# Tuning an antibody Fv against ribosomal protein uS11

The target was uS11, a protein of the small ribosomal subunit. The site combined a helix, the loop after it, and neighbouring strands and turns.

Target sequence: MGKSKLAEQSVENITEPSEAPVSVPVKKSSAKKQVINGVATVNVSYNNTLISIGDSKGEVIAWSSAGLLGFKGSKKSTPYAANMVARDCFEKTKKYNLANIKIVIKGVGPGRESAIRGLAGTGLNILSIMDKTPIAHNGCRRPKPRRV

Starting Fv: VH: EVQLVESGGGLVQPGGSLRLSCAASGFTFSDGWMNWVRQAPGKGLEWVGEIKPKAAGGTTHYAESVKGRFTISRDDSKNSLYLQMNSLKTEDTAVYYCARPIVEISPSSGVIHLRFPWGQGTTVTVSS VL: DIVMTQTPLSLSVTPGQPASISCKSSQSVEDDNGFIFLNWVLQKPGQSPQRLIYEASNRDSGVPDRFSGSGSGTDFTLKISRVEAEDVGVYYCMQTLNGMTFGQGTKLEIK

Co-folded model of the target and the binder:
């Protein structure tokens, strides 16, 4: 039974007001800001791939998702969509002269590998890759019927 | 099976020229920063230079000891990195290695690894 | 122009005992964002170099957990908790902030 499965909280919400577009305070006179080293956060779920790149202070300088790129339904979770999300996110970083990244991966899903390979294919220098996928050990408190 | 194989080394007189190659296989060549590193006999490692992938501008950067004499290039269609060495000096005598970072994903576990393979090296001897 | 200085240059260790190698850079190899451009490389006798540690403290794939790296800014340390015979070779620290420069190397031998 799938009680150990991680919660899927992704729905199509690329226009979610909380994280997009780029923060207003960061956007003023944006042409002069440089972000040579960034943190790429790759959020993967069964239904979607979302990539954001921020500076060391957590300010987002670029983001993209499968829905933002026009993928619909089950196509949002494909490896092809994930690769395109990575490349689109990279294109948005060019004005900041981004050169090096650390990658933080969260979640499991079909686009996991392709998102990482898409970021590698951009020519950015990848310094580290960390998996911070949540483990939902407290999400199921089943009666103890000698399971497990 | 990630491989980097250097070739083109040999004996050359001071003032001469030589072209080294680094052939890559087992990974996507076009997305990587590539490096040349050398090691003189009995000495430590010395960086020679780098070339960025075309996606990152394809630019080069060199150690001062070789700037103006050595040229790094790449041919992504042949998965090859090159080092053109001109005006060679006896101090350029060394084993020359190529090296680069790669992202590898284990097919059995899905674990993502960051590796940095080195080739086996090719020997350049500059003497009269 | 970043100079990397290792100490000691030679180290003789009884098997099973710990070893420690220091690396100091002439300027910080940690940027304003906390990215650390310091690596450790091992060259075993007769072999090509191989990376052991990246970003000061992360072990490369296949590197035993008896190897650990630490440090920040200009001061870095590689530790081997229990030296084994196969650990013999020359250890280099290497910066990648501006180009790539190596320390002089530390030769590790077994007593």
């Amino acid at each position: 039974m799938g009680k150990s499965k991680l919660a899927e909280q992704s729905v199509e919400n690329i226009t979610e007001p909380s994280e997009a577009p780029v923060s207003v305070p960061v956007k003023k006179s944006s042409a002069k800001k440089q972000v040579i080293n960034g943190v790429a956060t790759v959020n993967v779920s069964y239904n979607n791939t979302l990539i954001s790149i921020g500076d060391s202070k957590g300010e987002v300088i670029a983001w993209s998702s499968a829905g933002l790129l026009g993928f619909k339904g089950s196509k949002k979770s494909t490896p092809y969509a994930a690769n395109m999300v990575a490349r689109d996110c990279f294109e948005k970083t060019k004005k900041y002269n981004l050169a090096n990244i650390k990658i933080v991966i969260k979640g499991v899903g079909p686009g996991r590998e392709s998102a990482i390979r898409g970021l590698a294919g951009t020519g950015l220098n990848i310094l580290s890759i960390m998996d911070k996928t949540p483990i939902a050990h407290n999400g199921c408190r089943r009666p103890k019927p000698r399971r497990v | 099976e990630v491989q980097l194989v250097e070739s083109g080394g040999g004996l050359v007189q001071p003032g001469g020229s030589l072209r080294l190659s680094c052939a890559a296989s087992g990974f996507t060549f076009s997305d990587g920063w590539m490096n040349w590193v050398r090691q003189a006999p009995g000495k430590g490692l010395e960086w020679v230079g780098e070339i960025k992938p075309k996606a990152a501008g394809g630019t080069t950067h060199y150690a001062e000891s070789v700037k103006g004499r050595f040229t790094i290039s790449r041919d992504d269609s042949k998965n090859s990195l090159y080092l053109q060495m001109n005006s060679l000096k006896t101090e350029d005598t060394a084993v020359y290695y190529c090296a680069r970072p790669i992202v590898e994903i284990s097919p059995s576990s899905g674990v993502i690894h960051l590796r940095f393979p080195w080739g086996q090296g090719t020997t350049v001897t500059v003497s009269s | 122009d970043i100079v990397m200085t290792q100490t000691p240059l030679s180290l003789s260790v009884t098997p099973g005992q710990p070893a420690s190698i220091s690396c100091k850079s002439s300027q910080s190899v940690e940027d304003d964002n906390g990215f650390i451009f310091l690596n450790w490389v091992l060259q075993k006798p007769g072999q090509s170099p191989q990376r052991l540690i990246y970003e000061a403290s992360n072990r490369d794939s296949g590197v035993p957990d008896r190897f650990s790296g630490s440090g920040s800014g200009t001061d870095f340390t590689l530790k081997i908790s229990r030296v084994e015979a196969e650990d013999v070779g020359v250890y280099y620290c290497m910066q990648t902030l501006n180009g790539m420069t190596f320390g002089q190397g530390t030769k590790l031998e077994i007593k």

Every structure and every effect on binding here was computed, not measured. Numbering runs sequentially along each chain, with no antibody scheme, and binder residues are marked VH or VL.

## 1. VL Asp31 and Phe35

The mutant with leucine in place of VL Asp31 and threonine in place of VL Phe35 was predicted to bind far less avidly than the starting design. The aspartate had hydrogen-bonded to target Asn37, while the ring had covered target Asn37, Gly38, Val39, Ile101, Lys102 and Leu127. Threonine probably could not span that patch, though no reliable binding mode emerged to show which loss mattered.

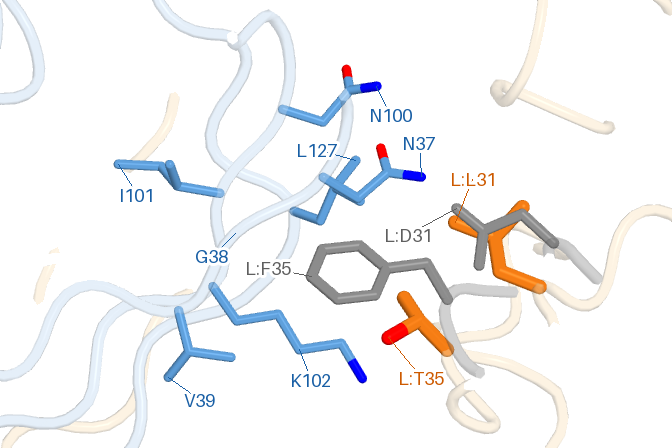
VL Leu31 and Thr35 are laid onto the earlier pose near target Asn37, Val39 and Lys102, with old side chains gray, new ones orange and target residues blue. These views use one predicted model apiece and draw its polar contacts as dashes; the discussion ignores those that don't recur across predictions.

## 2. VH Asp31 and Leu114

Swapping in glutamine for VH Asp31 and isoleucine for VH Leu114 left a much weaker predicted binder. The aspartate had rested against target Ala120 and Gly121, and the leucine against target Ile126 and Leu127. The mutant could not be placed with confidence, so blaming extra length or altered branching would be guesswork.

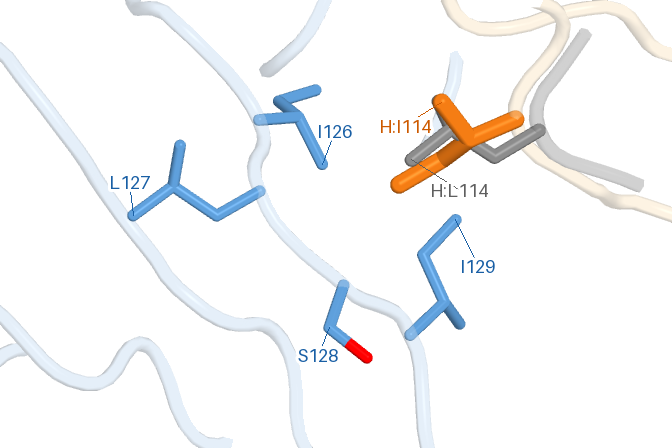
Isoleucine in place of VH Leu114 is shown with target Ile126 through Ile129.

## 3. VH Trp33 and Pro101

With tyrosine in place of VH Trp33 and arginine in place of VH Pro101, the Fv was expected to bind more avidly, and it became the running best. Tyrosine kept the packing against target Asn125 but lost tryptophan's hydrogen bond to the target Gly123 backbone. Where proline had only grazed Asn125, arginine hydrogen-bonded to it and lay against target Leu127. Its longer reach plausibly outweighed the lost bond, although neither mutation was tested alone.

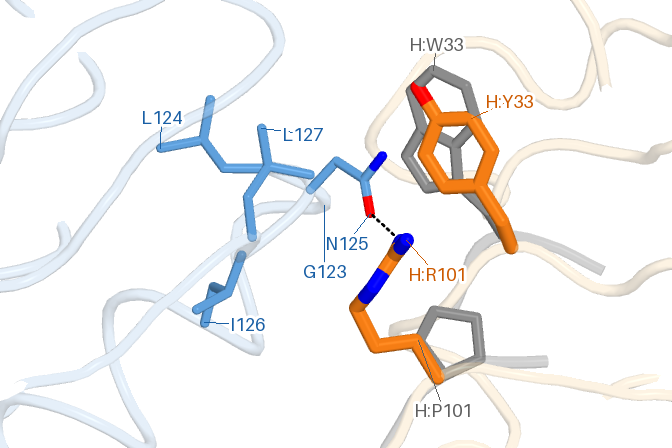
The new VH Tyr33 and Arg101 appear beside target Gly123 through Leu127.

## 4. VH Tyr33 and VL Phe35

With glutamate installed in place of VH Tyr33 and glutamine in place of VL Phe35, the modelled binder proved far inferior. The tyrosine had leaned on target Asn125, and the phenylalanine on target Asn37 to Val39 and Lys102. No trustworthy complex resulted, perhaps because flexible polar side chains could not replace two flat packing surfaces.

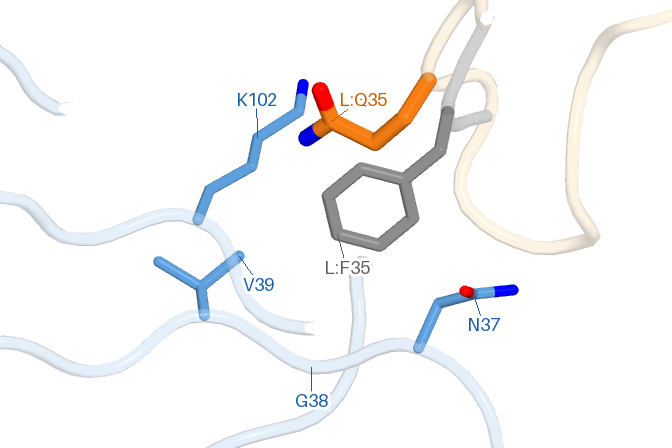
Glutamine in place of VL Phe35 is laid onto the earlier pose by target Asn37, Gly38, Val39 and Lys102.

## 5. VH Pro53 and Gly110

The mutant with serine in place of VH Pro53 and proline in place of VH Gly110 was predicted to bind far less avidly than the running best. The Fv shifted, and the new proline gained a backbone hydrogen bond to target Arg112, which glycine had only brushed. Serine, however, hardly reached target Gly123, where the old proline had nestled. Lost packing or altered loop stiffness may have outweighed the new bond.

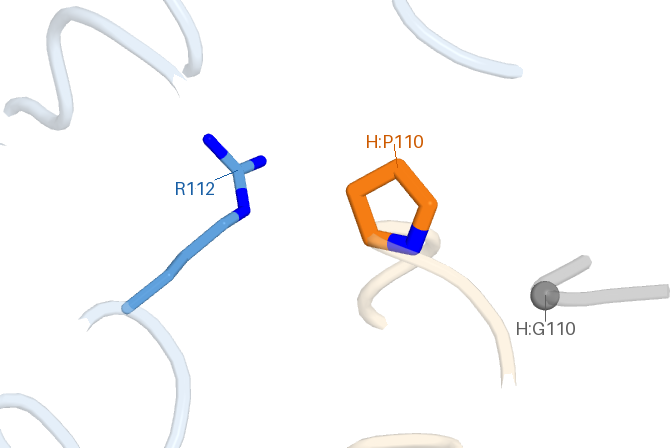
Proline in place of VH Gly110 is shown by target Arg112, with the old binder laid onto the new pose.

## 6. VH Ala55 and VL Tyr54

Swapping in valine for VH Ala55 and tryptophan for VL Tyr54 left about as good a predicted binder, and neither was kept. Valine, like alanine, merely skimmed target Thr122 and Gly123. Tryptophan traded tyrosine's packing against target Ser128 for glancing contact with it and Ile129, while VH Leu114 picked up target Ile126. These small changes may have cancelled out.

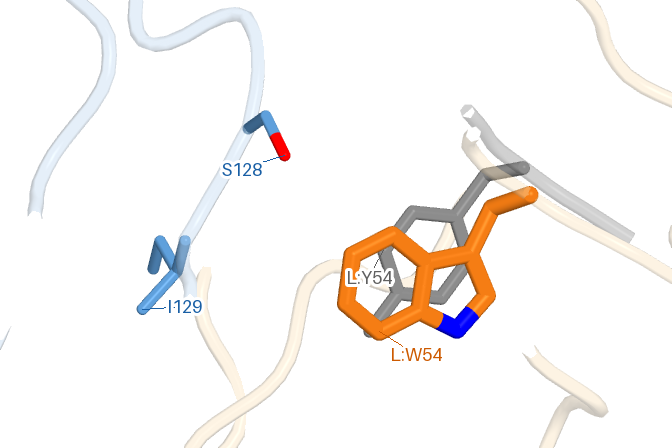
Tryptophan in place of VL Tyr54 is shown by target Ser128 and Ile129, with the old binder laid onto the new pose.

## 7. VH Asp31 and VL Phe37

With arginine in place of VH Asp31 and aspartate in place of VL Phe37, the Fv was expected to bind less avidly. In a shifted pose, arginine gave up the contact with target Ala120 and scarcely met Gly123. The new aspartate formed a salt bridge with target Lys102, but the ring's packing against target Leu127 was gone. An ion pair is costly to desolvate and may not have repaid those losses, even with VL Phe35 reaching target Met130 and VL Glu55 bonding to target Ser128.

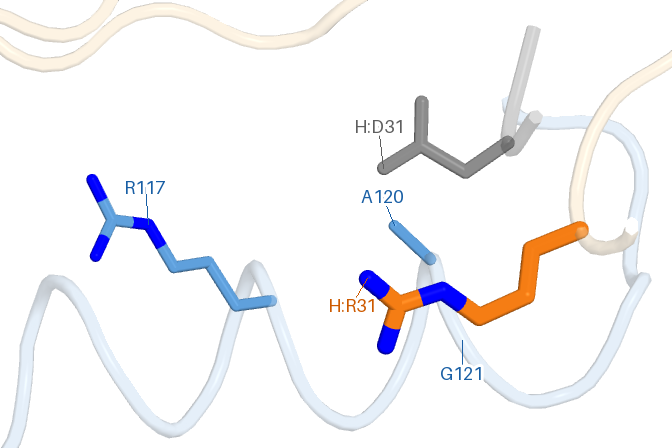
Arginine in place of VH Asp31 is shown with target Arg117, Ala120 and Gly121.

## 8. VH Asp31 and Arg101

With threonine installed in place of VH Asp31 and proline restored in place of VH Arg101, the modelled binder proved far inferior. The Fv moved, threonine met target Gly121 instead of Ala120, and VH Val103 took up Ala120. Proline lost arginine's hydrogen bond to target Asn125 and its contact with Leu127. That fitted a useful role for arginine, though the threonine confounded the comparison.

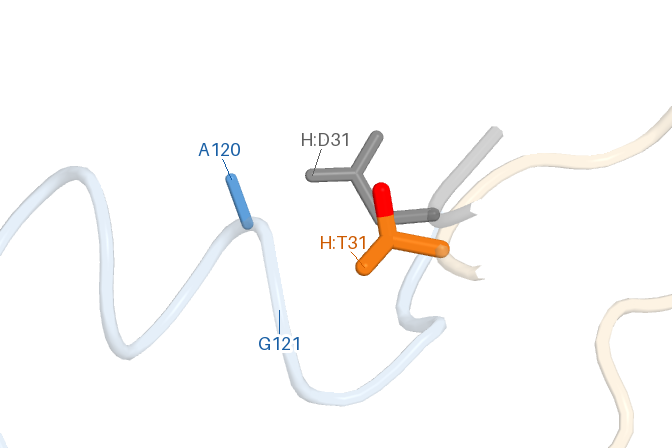
Threonine in place of VH Asp31 appears with target Ala120 and Gly121.

## 9. VH Val103 and VL Gly99

The mutant with isoleucine in place of VH Val103 and leucine in place of VL Gly99 was predicted to bind more avidly, and it became the running best. Isoleucine kept valine's contacts with target Ile126 and Ile129, adding target Ile116 and a backbone hydrogen bond to Arg117. One extra carbon plausibly filled the hydrophobic space between helix and strand better. Neither residue at VL 99 made lasting target contact, but an indirect contribution remained possible.

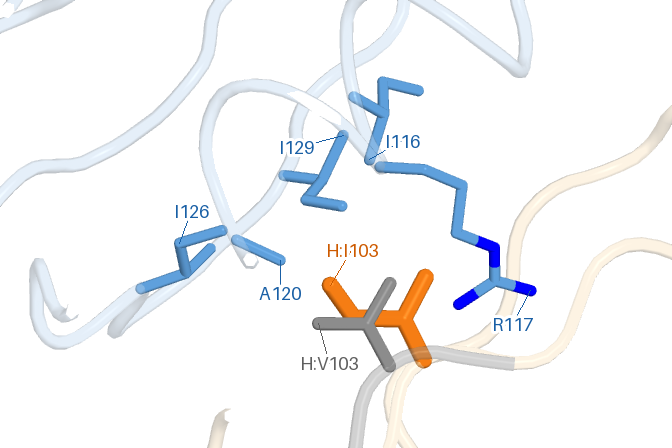
Isoleucine in place of VH Val103 is shown among target Ile116, Arg117, Ala120, Ile126 and Ile129.

## 10. VH Ile105 and VL Phe35

Swapping in leucine for VH Ile105 and asparagine for VL Phe35 left a much weaker predicted binder, with no dependable pose. The isoleucine had lain against target Glu113, and the phenylalanine by now against target Lys102, Ser128 and Met130. Losing the ring was again a likely cause, though the leucine could also have hurt.

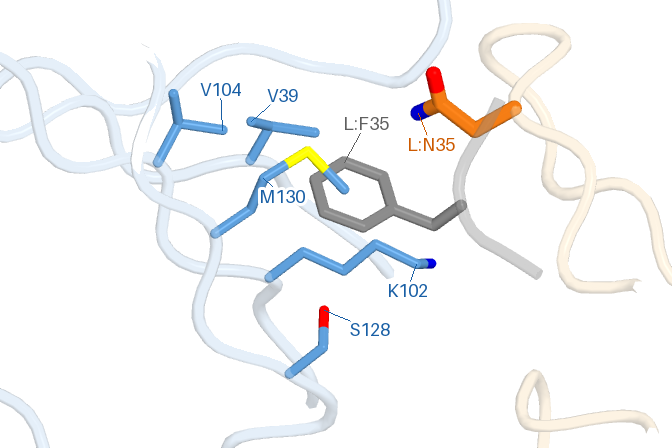
Asparagine in place of VL Phe35 appears with target Val39, Lys102, Ser128 and Met130.

## 11. VH Pro53 and Leu114

With glutamine in place of VH Pro53 and lysine in place of VH Leu114, the Fv was expected to bind less avidly. Proline's packing against target Gly123 gave way to a hydrogen bond with Asn100, and leucine's against target Ser128 and Ile129 to one with the Ile129 backbone. As the Fv moved, VH Ile103 and VL Phe37 gained target Ser128, but VH Ile103 and Ile105 lost target Ile116, Arg117 and Glu113. The new bonds apparently did not make up for those helix contacts.

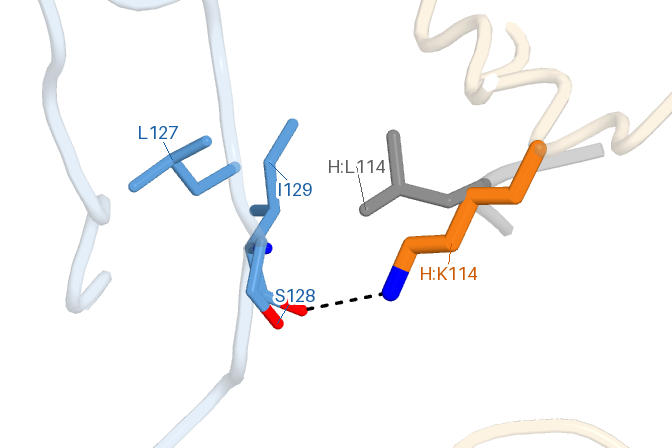
Lysine in place of VH Leu114 is shown with target Leu127, Ser128 and Ile129.

## 12. VH His113 and VL Asn98

With tyrosine installed in place of VH His113 and lysine in place of VL Asn98, the modelled binder proved roughly equivalent, and the running best stood. Although the pose shifted, neither position engaged the target consistently before or after, which probably explained the tolerance.

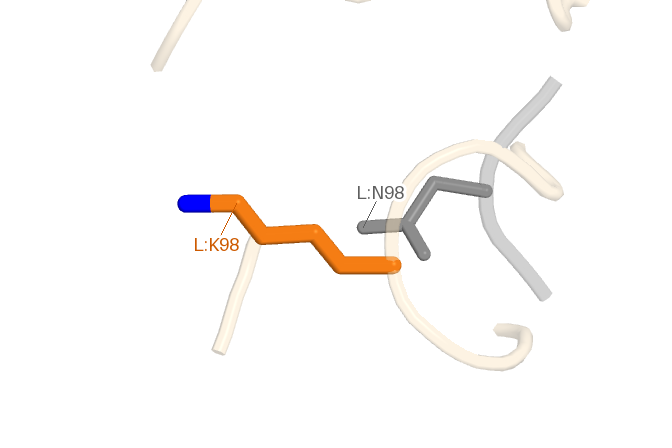
Lysine in place of VL Asn98 is shown with no target residue near enough to draw.

## 13. VH Asp31 and Pro53

The mutant with serine in place of VH Asp31 and leucine in place of VH Pro53 was predicted to bind far less avidly than the running best. Serine only grazed target Leu124 and Ala120, the aspartate's former packing partner. Leucine still met target Gly123, but the Fv shifted and VH Ile103 lost its backbone bond to target Arg117. Both original residues may have helped set the docking angle.

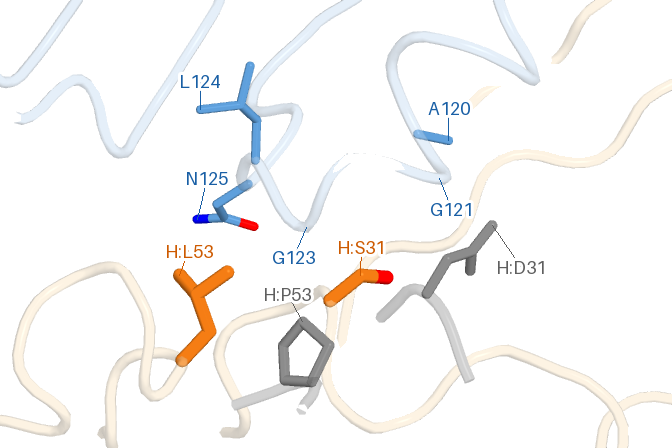
The new VH Ser31 and Leu53 appear with target Ala120, Gly121 and Gly123 through Asn125.

## 14. VL Asp31 and Met100

Swapping in alanine for VL Asp31 and threonine for VL Met100 left a stronger predicted binder, and both were kept. The aspartate had by then formed a salt bridge with target Lys102, whereas alanine just brushed target Asn37. In the adjusted pose, VL Asp32 hydrogen-bonded to target Asn37 and met Ser56, while the VL Gly34 backbone bonded to Lys102. VH Arg101 and Ile103 lost their packing against target Leu127 and Ile126, respectively. A smaller side chain may have let the VL loop settle better, though VL 100, without steady target contact in either form, could have acted indirectly.

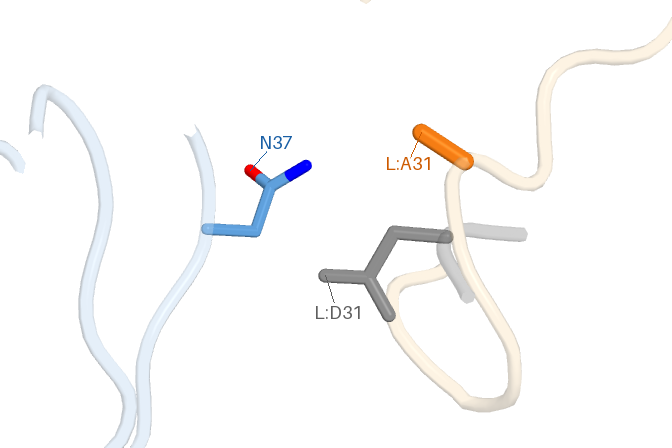
Alanine in place of VL Asp31 is shown by target Asn37, with the old binder laid onto the new pose.

## The best design and what uS11 wants

Mutant 14 was the best overall, with far better predicted binding than the start. It carried VH Tyr33, Arg101 and Ile103, and VL Ala31, Leu99 and Thr100.

Final Fv: VH: EVQLVESGGGLVQPGGSLRLSCAASGFTFSDGYMNWVRQAPGKGLEWVGEIKPKAAGGTTHYAESVKGRFTISRDDSKNSLYLQMNSLKTEDTAVYYCARRIIEISPSSGVIHLRFPWGQGTTVTVSS VL: DIVMTQTPLSLSVTPGQPASISCKSSQSVEADNGFIFLNWVLQKPGQSPQRLIYEASNRDSGVPDRFSGSGSGTDFTLKISRVEAEDVGVYYCMQTLNLTTFGQGTKLEIK

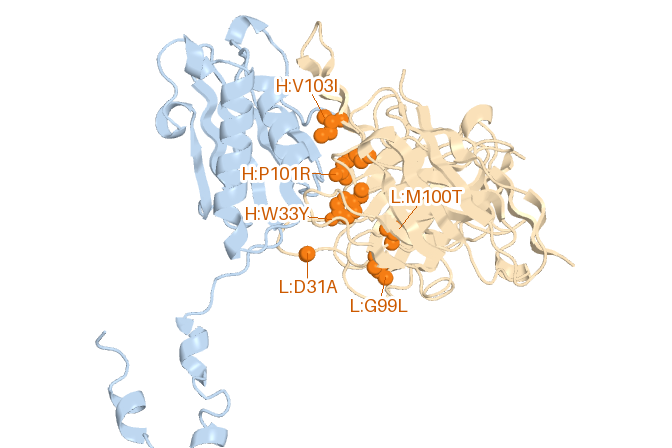
The final complex has the target in pale blue and the binder in pale orange, with changed side chains as orange spheres.

The predictions favored an aliphatic core, with VH Ile103, Ile105 and Ile112 around target Ile116 and Ile129, and VH Leu114 against target Ser128. Along the target's stretch from Ala120 to Ile126, they favored aspartate at VH 31, an aromatic ring at VH 33, proline at VH 53 and a long hydrogen-bond donor at VH 101, whose arginine ended up bonded to the Ile126 backbone. On the other side, they favored rings at VL 35 and 37 over target Asn37, Lys102 and Leu127, a small residue at VL 31, and hydrogen bonds from VL Asp32, Gly34 and Glu55.

Mutations always came in pairs, so these assignments remain inferences. Still, every mutant that replaced VH Asp31, Pro53 or Leu114, or VL Phe35, was predicted to bind worse. The predictions also argued against trading hydrophobic packing for a new salt bridge or hydrogen bond.